The binder covers a helical face of its target, where exposed methionine, leucine and phenylalanine side chains lie among charged and polar ones. The target is an RNA polymerase sigma-70 region 2 domain-containing protein from Planctomycetota, and the design is an 83-residue minibinder that meets it with helices 2 and 3.

Target sequence: MDTPEGVNVAWKMYSECARDSPERQQLRNRLMERYREVVRYTAERMHKRLPAEVDVDDLTSAGLFGLMDAINSFDLSRNVKFETYCAQRIRGAIFDELRAMDWVPRLVRSRTATMDRAKKAIEMAHGQKATEDEVAERLQMNPDDFEKLNRDSRPVELSV

Starting binder: MLTLEEVRRLVERGRREPLSEAEAREVWNSLLSLLFDAYEGIKHPRSPEARARARELMRQALALFKELIRYPATAEERRAAAQ

The predicted pose of the binder on its target:
């Protein structure tokens, strides 16, 4: 299972196994082993944007639940790579944990101050208003993450 | 297949002394079984009480998983981690 071809074979075998069979359980455990580093990498990347007192191992544990959910719900017939699918589920599970731990409101306050500081530094250097792209670049964020930060700097309970 | 308490004892021992490869495999497979049992109880609970038990099991099993990640379980894994 260490090669892309071996992983694809494992998924086909897993999907074909009877739900309660020992073979399915063994393959499930092998898939968990194969992808656990994706959970850790995802948790570490998200942790870099968080206060140091947030324990990255708590994020890793939350992401593991997301991986379990991804393995149980992945539909091989959907022309999507599992790695793409599970990364989205892992991130969602970590966000859910951060929300449950009441970190999201605290992070919004901290990021508002950081964003204001970056904006003022750019404006002092240029003498003009900072663009969103300039602030995102200074904070080393991609545009999607920065747009989410901007939205989260306001009341987050407006969705639905 | 080990119970949650048997897994806990081996994980705690593994922090002080390396586990054998057979012990580490048994701990890992038993822990995954416990995690998936808890996952099922959370996703498809028979009752609110069963879901609460499953959430508690999940919390305990994830704490043990966190310990396994933090402290490599076998002598070979410890040597690789120490670099």
């Amino acid at each position: 299972m260490d090669t892309p071809e071996g992983v694809n074979v494992a998924w086909k075998m897993y999907s074909e196994c009877a739900r309660d069979s020992p073979e399915r359980q063994q393959l499930r455990n092998r898939l968990m082993e194969r992808y656990r580093e994706v959970v850790r990498y995802t948790a570490e990347r998200m942790h870099k944007r968080l206060p140091a007192e947030v324990d990255v191992d708590d994020l890793t544990s939350a992401g593991l639940f997301g991986l379990m959910d991804a393995i149980n719900s992945f539909d091989l017939s959907r022309n999507v790579k599992f790695e793409t699918y599970c990364a989205q589920r892992i991130r969602g599970a970590i966000f859910d944990e951060l929300r449950a731990m009441d970190w999201v409101p605290r992070l919004v306050r901290s990021r508002t101050a950081t964003m204001d500081r970056a904006k003022k530094a750019i404006e002092m250097a240029h003498g003009q208003k900072a663009t969103e792209d300039e602030v995102a670049e200074r904070l080393q964020m991609n545009p999607d993450d920065f747009e989410k930060l901007n939205r989260d700097s306001r009341p987050v309970e407006l969705s639905v | 297949m080990l119970t949650l308490e048997e897994v806990r004892r081996l994980v705690e021992r593994g922090r002080r002394e390396p586990l054998s490869e057979a012990e580490a495999r048994e701990v890992w497979n038993s822990l995954l079984s416990l995690l998936f049992d808890a996952y099922e109880g959370i996703k498809h609970p028979r009752s609110p009480e069963a879901r609460a038990r499953a959430r508690e099991l999940m919390r305990q099993a994830l704490a043990l998983f966190k310990e396994l990640i933090r402290y490599p379980a076998t002598a070979e894994e410890r040597r690789a981690a120490a670099q």

All structures and outcomes here are computed predictions, not measurements, and real binding may differ. Each round makes one replacement in the parent sequence, meaning the best design so far.

Binder M58, on helix 3, rests against target F65. Does M to V at position 58 help or hurt predicted binding? It hurts, and methionine stays. Valine still reaches target F65, but binder K43 loses target F65 and D69, and binder Y39 loses target N72. The shorter, branched side chain may disturb how its neighbors settle around the target's ring.

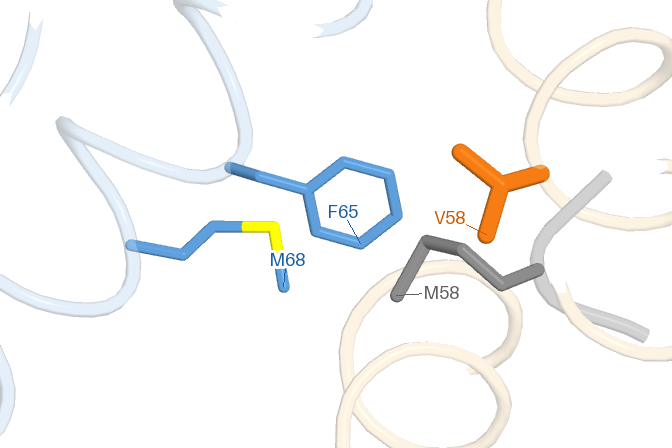
M to V at position 58, with the old side chain in gray, the new one in orange, and target F65 and M68 in blue. The close-ups each come from a single predicted structure, whose polar contacts are dashed; a bond that most other predictions lack is treated as absent in the text.

Binder Y39, on helix 2, lies against target F65, M68, D69 and N72 and hydrogen bonds to D69. What is the predicted consequence of Y to Q at position 39? Decline, so tyrosine remains. Glutamine touches target M68 and hydrogen bonds to N72 but gives up F65 and D69. Elsewhere, binder I69 gains target T60 and binder L62 leaves target S61. A slim amide probably cannot cover the surface that the ring does.

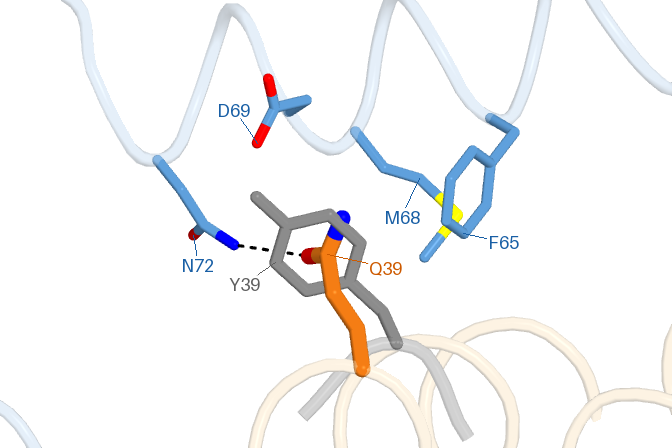
Y to Q at position 39, beside target F65, M68, D69 and N72.

Binder F36, on helix 2, nestles among target R28, M32 and M68. With F to I at position 36, does the binder gain or lose affinity? It is predicted to lose a great deal, and the replacement is dropped. The variant has no reliable placement on the target. Isoleucine is also hydrophobic, which suggests that the ring's size and flat shape matter.

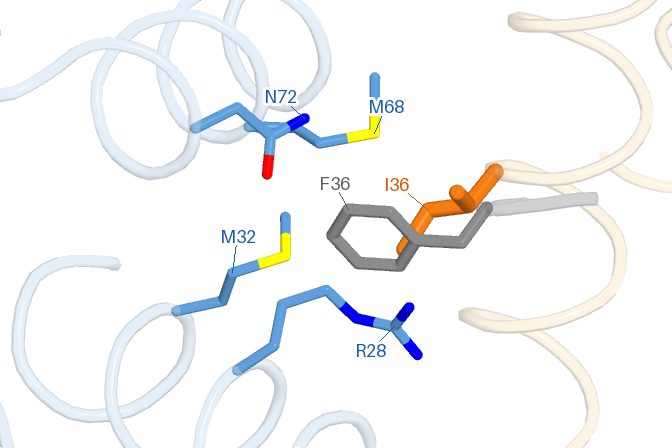
F to I at position 36, among target R28, M32, M68 and N72.

Would Y to R at position 39, removing the ring that lies on target F65, M68, D69 and N72, tend to improve or spoil binding? In the prediction it spoils it, and the parent sequence stands. Arginine keeps only target F65, and the binder shifts. Binder R25 pairs with target E33 but nears the like-charged target R30, and binder W28 hydrogen bonds to the backbone of target N29. Binder L35, F36 and K43 all lose packing. These new polar contacts apparently do not repay the lost fit.

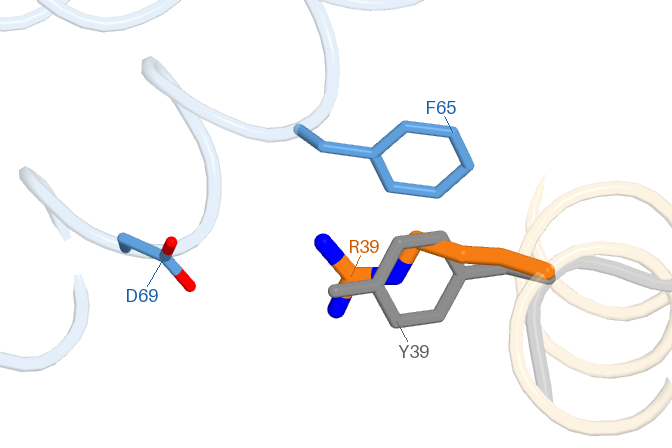
Y to R at position 39, near target F65 and D69, with the old binder overlaid on the new pose.

Binder R70, on helix 3, forms salt bridges with target D55 and D57. Is R to K at position 70 expected to help or hurt? Neither, so arginine is retained. Lysine pairs with target D57 alone, suggesting that a positive charge here is enough without the bridge to D55.

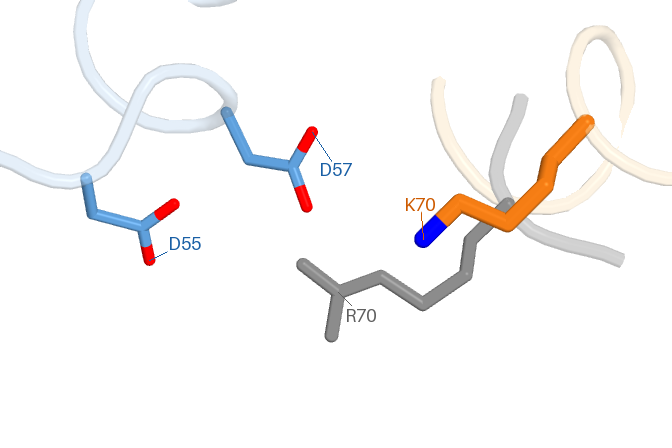
R to K at position 70, facing target D55 and D57.

The parent sequence still has Y39 spread across target F65, M68, D69 and N72. What word describes predicted binding after Y to N at position 39? Decline, and a steep one, so it is discarded. No dependable bound arrangement emerges. Asparagine lacks the ring and is shorter than glutamine or arginine, so it may be unable to keep even their partial contact.

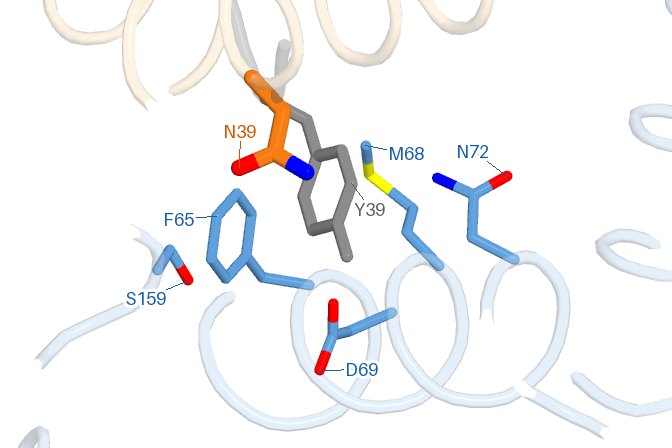
Y to N at position 39, with target F65, M68, D69 and N72.

Does the binder gain or lose affinity with R to E at position 70, where arginine pairs with target D55 and D57? Predicted affinity falls sharply, and arginine stays. The binder's position becomes uncertain. Since lysine is tolerated, the likely cause is repulsion between glutamate and the target's aspartates.

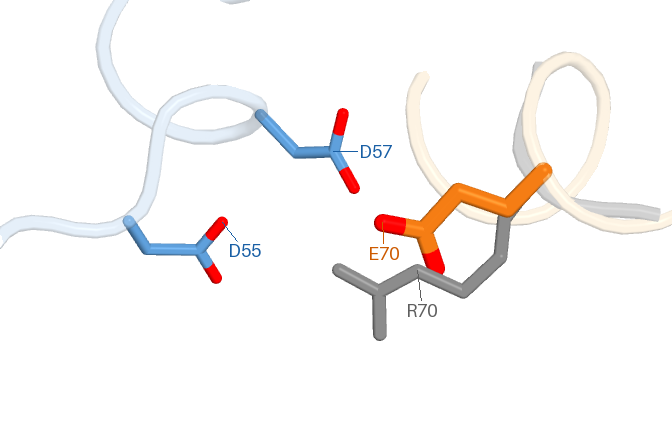
R to E at position 70, near target D55 and D57, with the variant overlaid on the earlier pose.

Binder L32, on helix 2, sits against target N29 and M32. Is L to E at position 32 likely to improve or spoil binding? It is predicted to spoil it badly and is not kept. There is no trustworthy complex to inspect, but pressing a carboxylate against methionine would plausibly strip away its water with little in return.

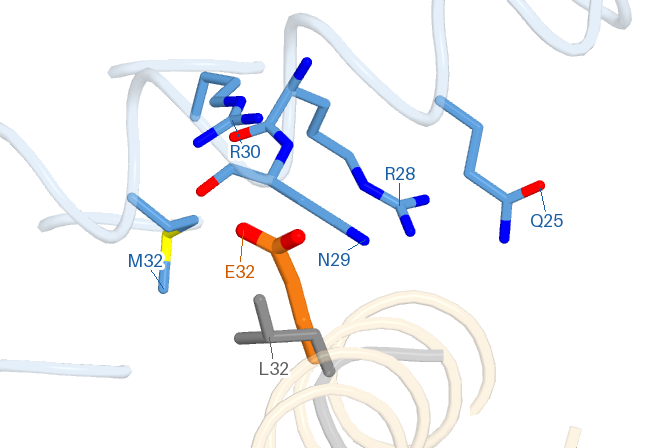
L to E at position 32, overlaid on the earlier pose near target Q25, R28, N29, R30 and M32.

Binder K66, on helix 3, touches target D57 and forms a salt bridge with D58. Does K to F at position 66 help or hurt? It helps predicted binding, and this variant becomes the parent sequence. The ring settles against target T60, S61 and L64. Binder S33 and the backbone of binder N29 gain hydrogen bonds to target N29, and binder M58 reaches target M68. Meanwhile, binder W28 loses its packing against target E33 and R36, and binder R70 lets go of target D55. Covering nonpolar surface may be worth more here than a salt bridge that competes with water.

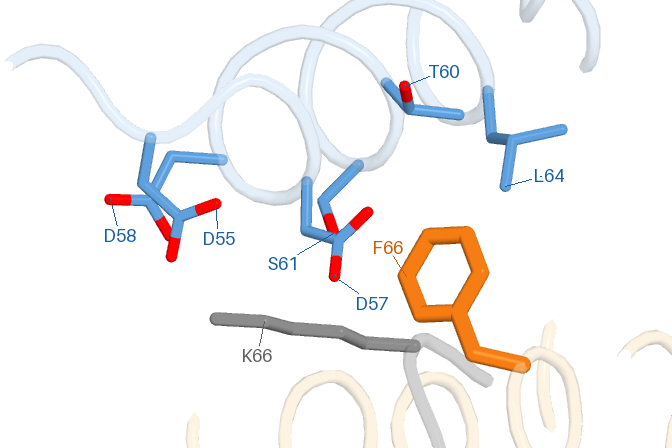
K to F at position 66, with target D55, D57, D58, T60, S61 and L64.

In this new parent sequence, binder F36 still contacts target R28, M32 and M68. What is expected of F to M at position 36? Decline. The drop is large, and phenylalanine is kept. The variant cannot be placed with any certainty. Flexible methionine fares as poorly as branched isoleucine, strengthening the inference that this site prefers an aromatic ring.

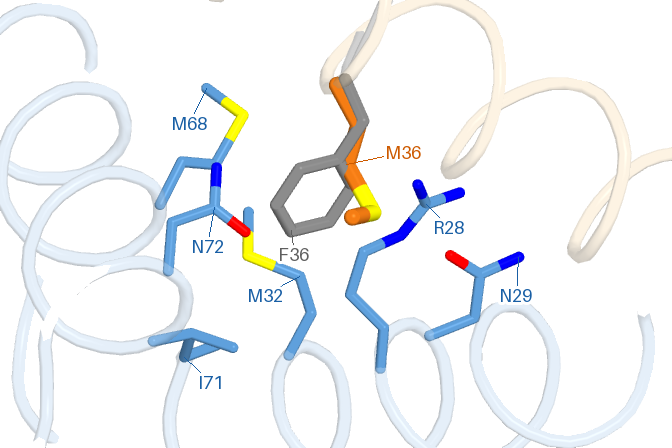
F to M at position 36, overlaid on the earlier pose among target R28, N29, M32, M68, I71 and N72.

Binder L32 now leans on target N29 and E33. Is affinity gained or lost with L to W at position 32? The prediction is a gain, and W32 joins F66 in the parent sequence. Tryptophan spans target N29, M32, E33 and R36 and hydrogen bonds to E33. Binder W28 regains target R36 and binder N29 adds a hydrogen bond to target N29, while binder M58 leaves target M68 and binder F66 leaves target S61. The indole probably suits this spot by offering both a broad face and a hydrogen bond donor, which glutamate lacks.

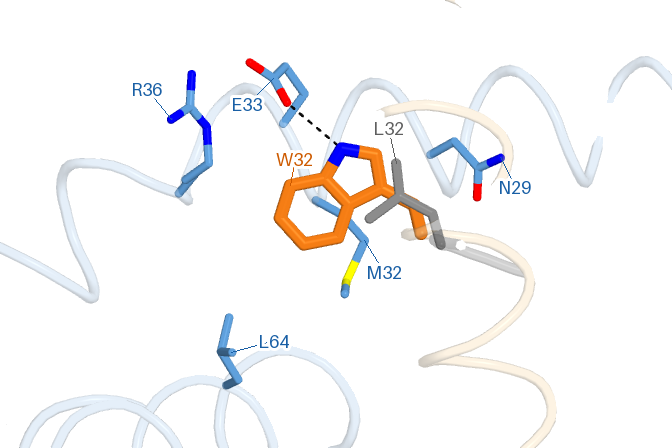
L to W at position 32, with target N29, M32, E33, R36 and L64.

Binder A73 lies in a loop and makes no lasting contact with the target. Would A to F at position 73 improve or spoil predicted binding? It seems to do neither, so alanine stays. Phenylalanine finds no steady partner either, although binder F36 gains target I71 and binder F65 loses target R36. The position is probably too remote for extra bulk to count.

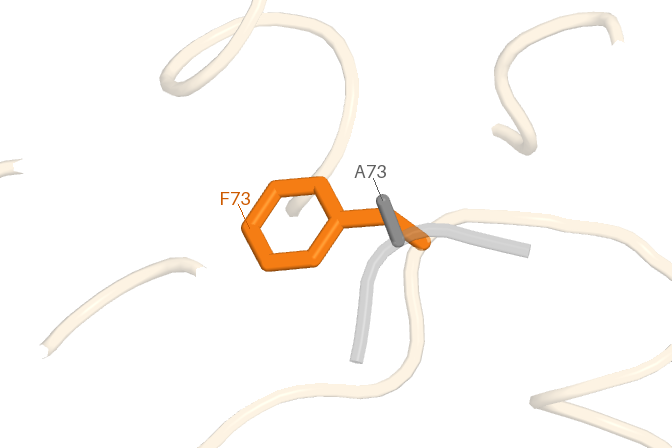
A to F at position 73, with no target residue near enough to draw.

Binder E40, on helix 2, hydrogen bonds to target N72. Does E to M at position 40 help or hurt? It hurts predicted binding severely and is set aside. The modelled complex is too uncertain to read, but methionine is a poor hydrogen bond partner, so losing the link to target N72 may be responsible.

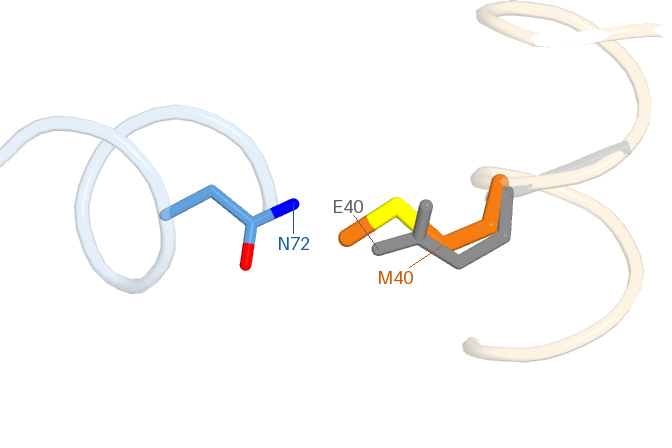
E to M at position 40, overlaid on the earlier pose beside target N72.

What verdict sums up the predicted effect of E to K at position 40, which also replaces that partner of target N72? Decline, again a large one, and glutamate remains. No convincing docking is found. Lysine is polar but cannot accept a hydrogen bond, so both replacements point to a need for an acceptor, a negative charge, or both.

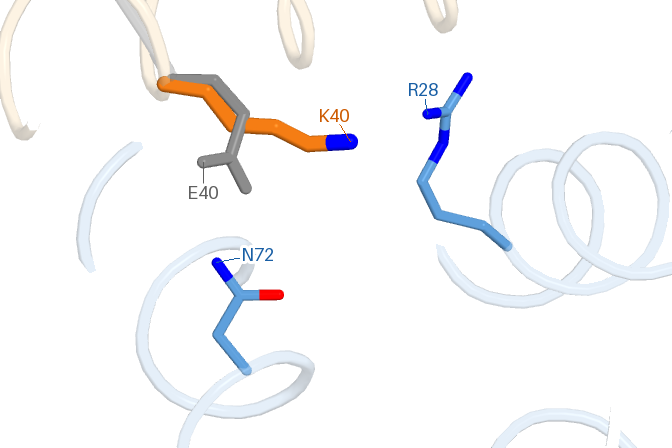
E to K at position 40, overlaid on the earlier pose beside target R28 and N72.

The binder's own F65, on helix 3, contacts target R36 and L64. Does F to L at position 65 gain or lose affinity? Neither: predicted affinity is about the same, and the parent sequence is unchanged. Leucine only grazes target L64, while binder M58 recovers target M68 and binder F66 recovers target S61. Either this ring contributes little, or its neighbors compensate.

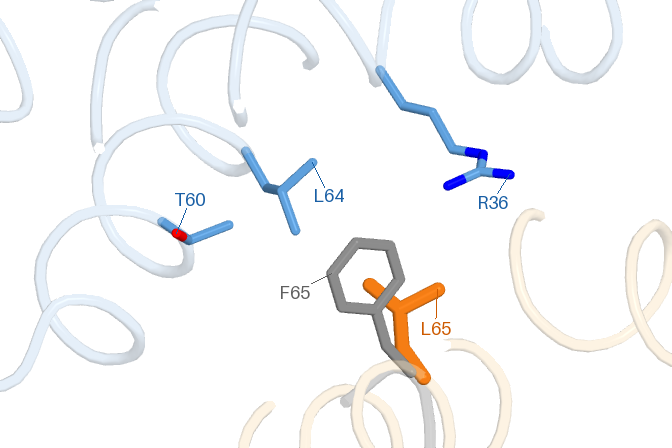
F to L at position 65, near target R36, T60 and L64.

Binder F66 now rests on target D57 and T60. Does F to M at position 66 tend to improve or spoil binding? It is predicted to spoil it, so phenylalanine stays. Methionine touches the same residues, while binder M58 gains target M68 and binder F65 loses target R36. These contacts do not clearly explain the decline.

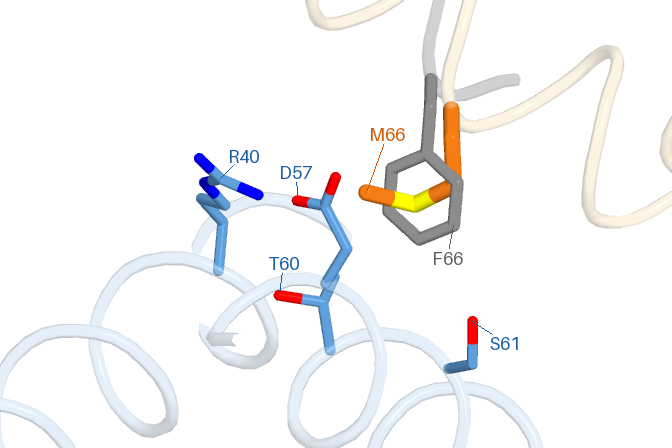
F to M at position 66, near target R40, D57, T60 and S61.

The best design carries K to F at position 66 and L to W at position 32. It is predicted to bind far better than the start, and its interface is modelled with confidence.

Final binder: MLTLEEVRRLVERGRREPLSEAEAREVWNSLWSLLFDAYEGIKHPRSPEARARARELMRQALALFFELIRYPATAEERRAAAQ

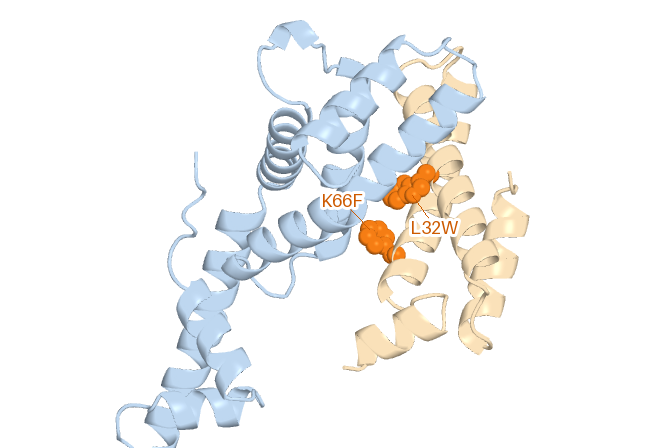
The whole final complex, with the target in pale blue, the binder in pale orange, and the changed side chains W32 and F66 as orange spheres.

Against this target, the predictions favor a row of aromatic side chains on binder helix 2. Tryptophan at 32 covers target M32 and R36 and bonds to E33, phenylalanine at 36 sits against target R28 and M68, and tyrosine at 39 covers target F65 and M68 and bonds to D69. On helix 3, they favor phenylalanine at 66, near target T60, over lysine or methionine.

Around these rings, the predictions favor glutamate at binder position 40 for target N72, methionine over valine at 58, and a positive residue at 70, although that preference comes from the starting design and R70 is not among the final contacts. Binder position 65 tolerates leucine, and a ring at 73 brings no clear benefit. The replacements to avoid are those that remove the rings at 36, 39 or 66, put an acid at 32 or 70, or exchange the acid at 40 for a nonpolar or positive side chain.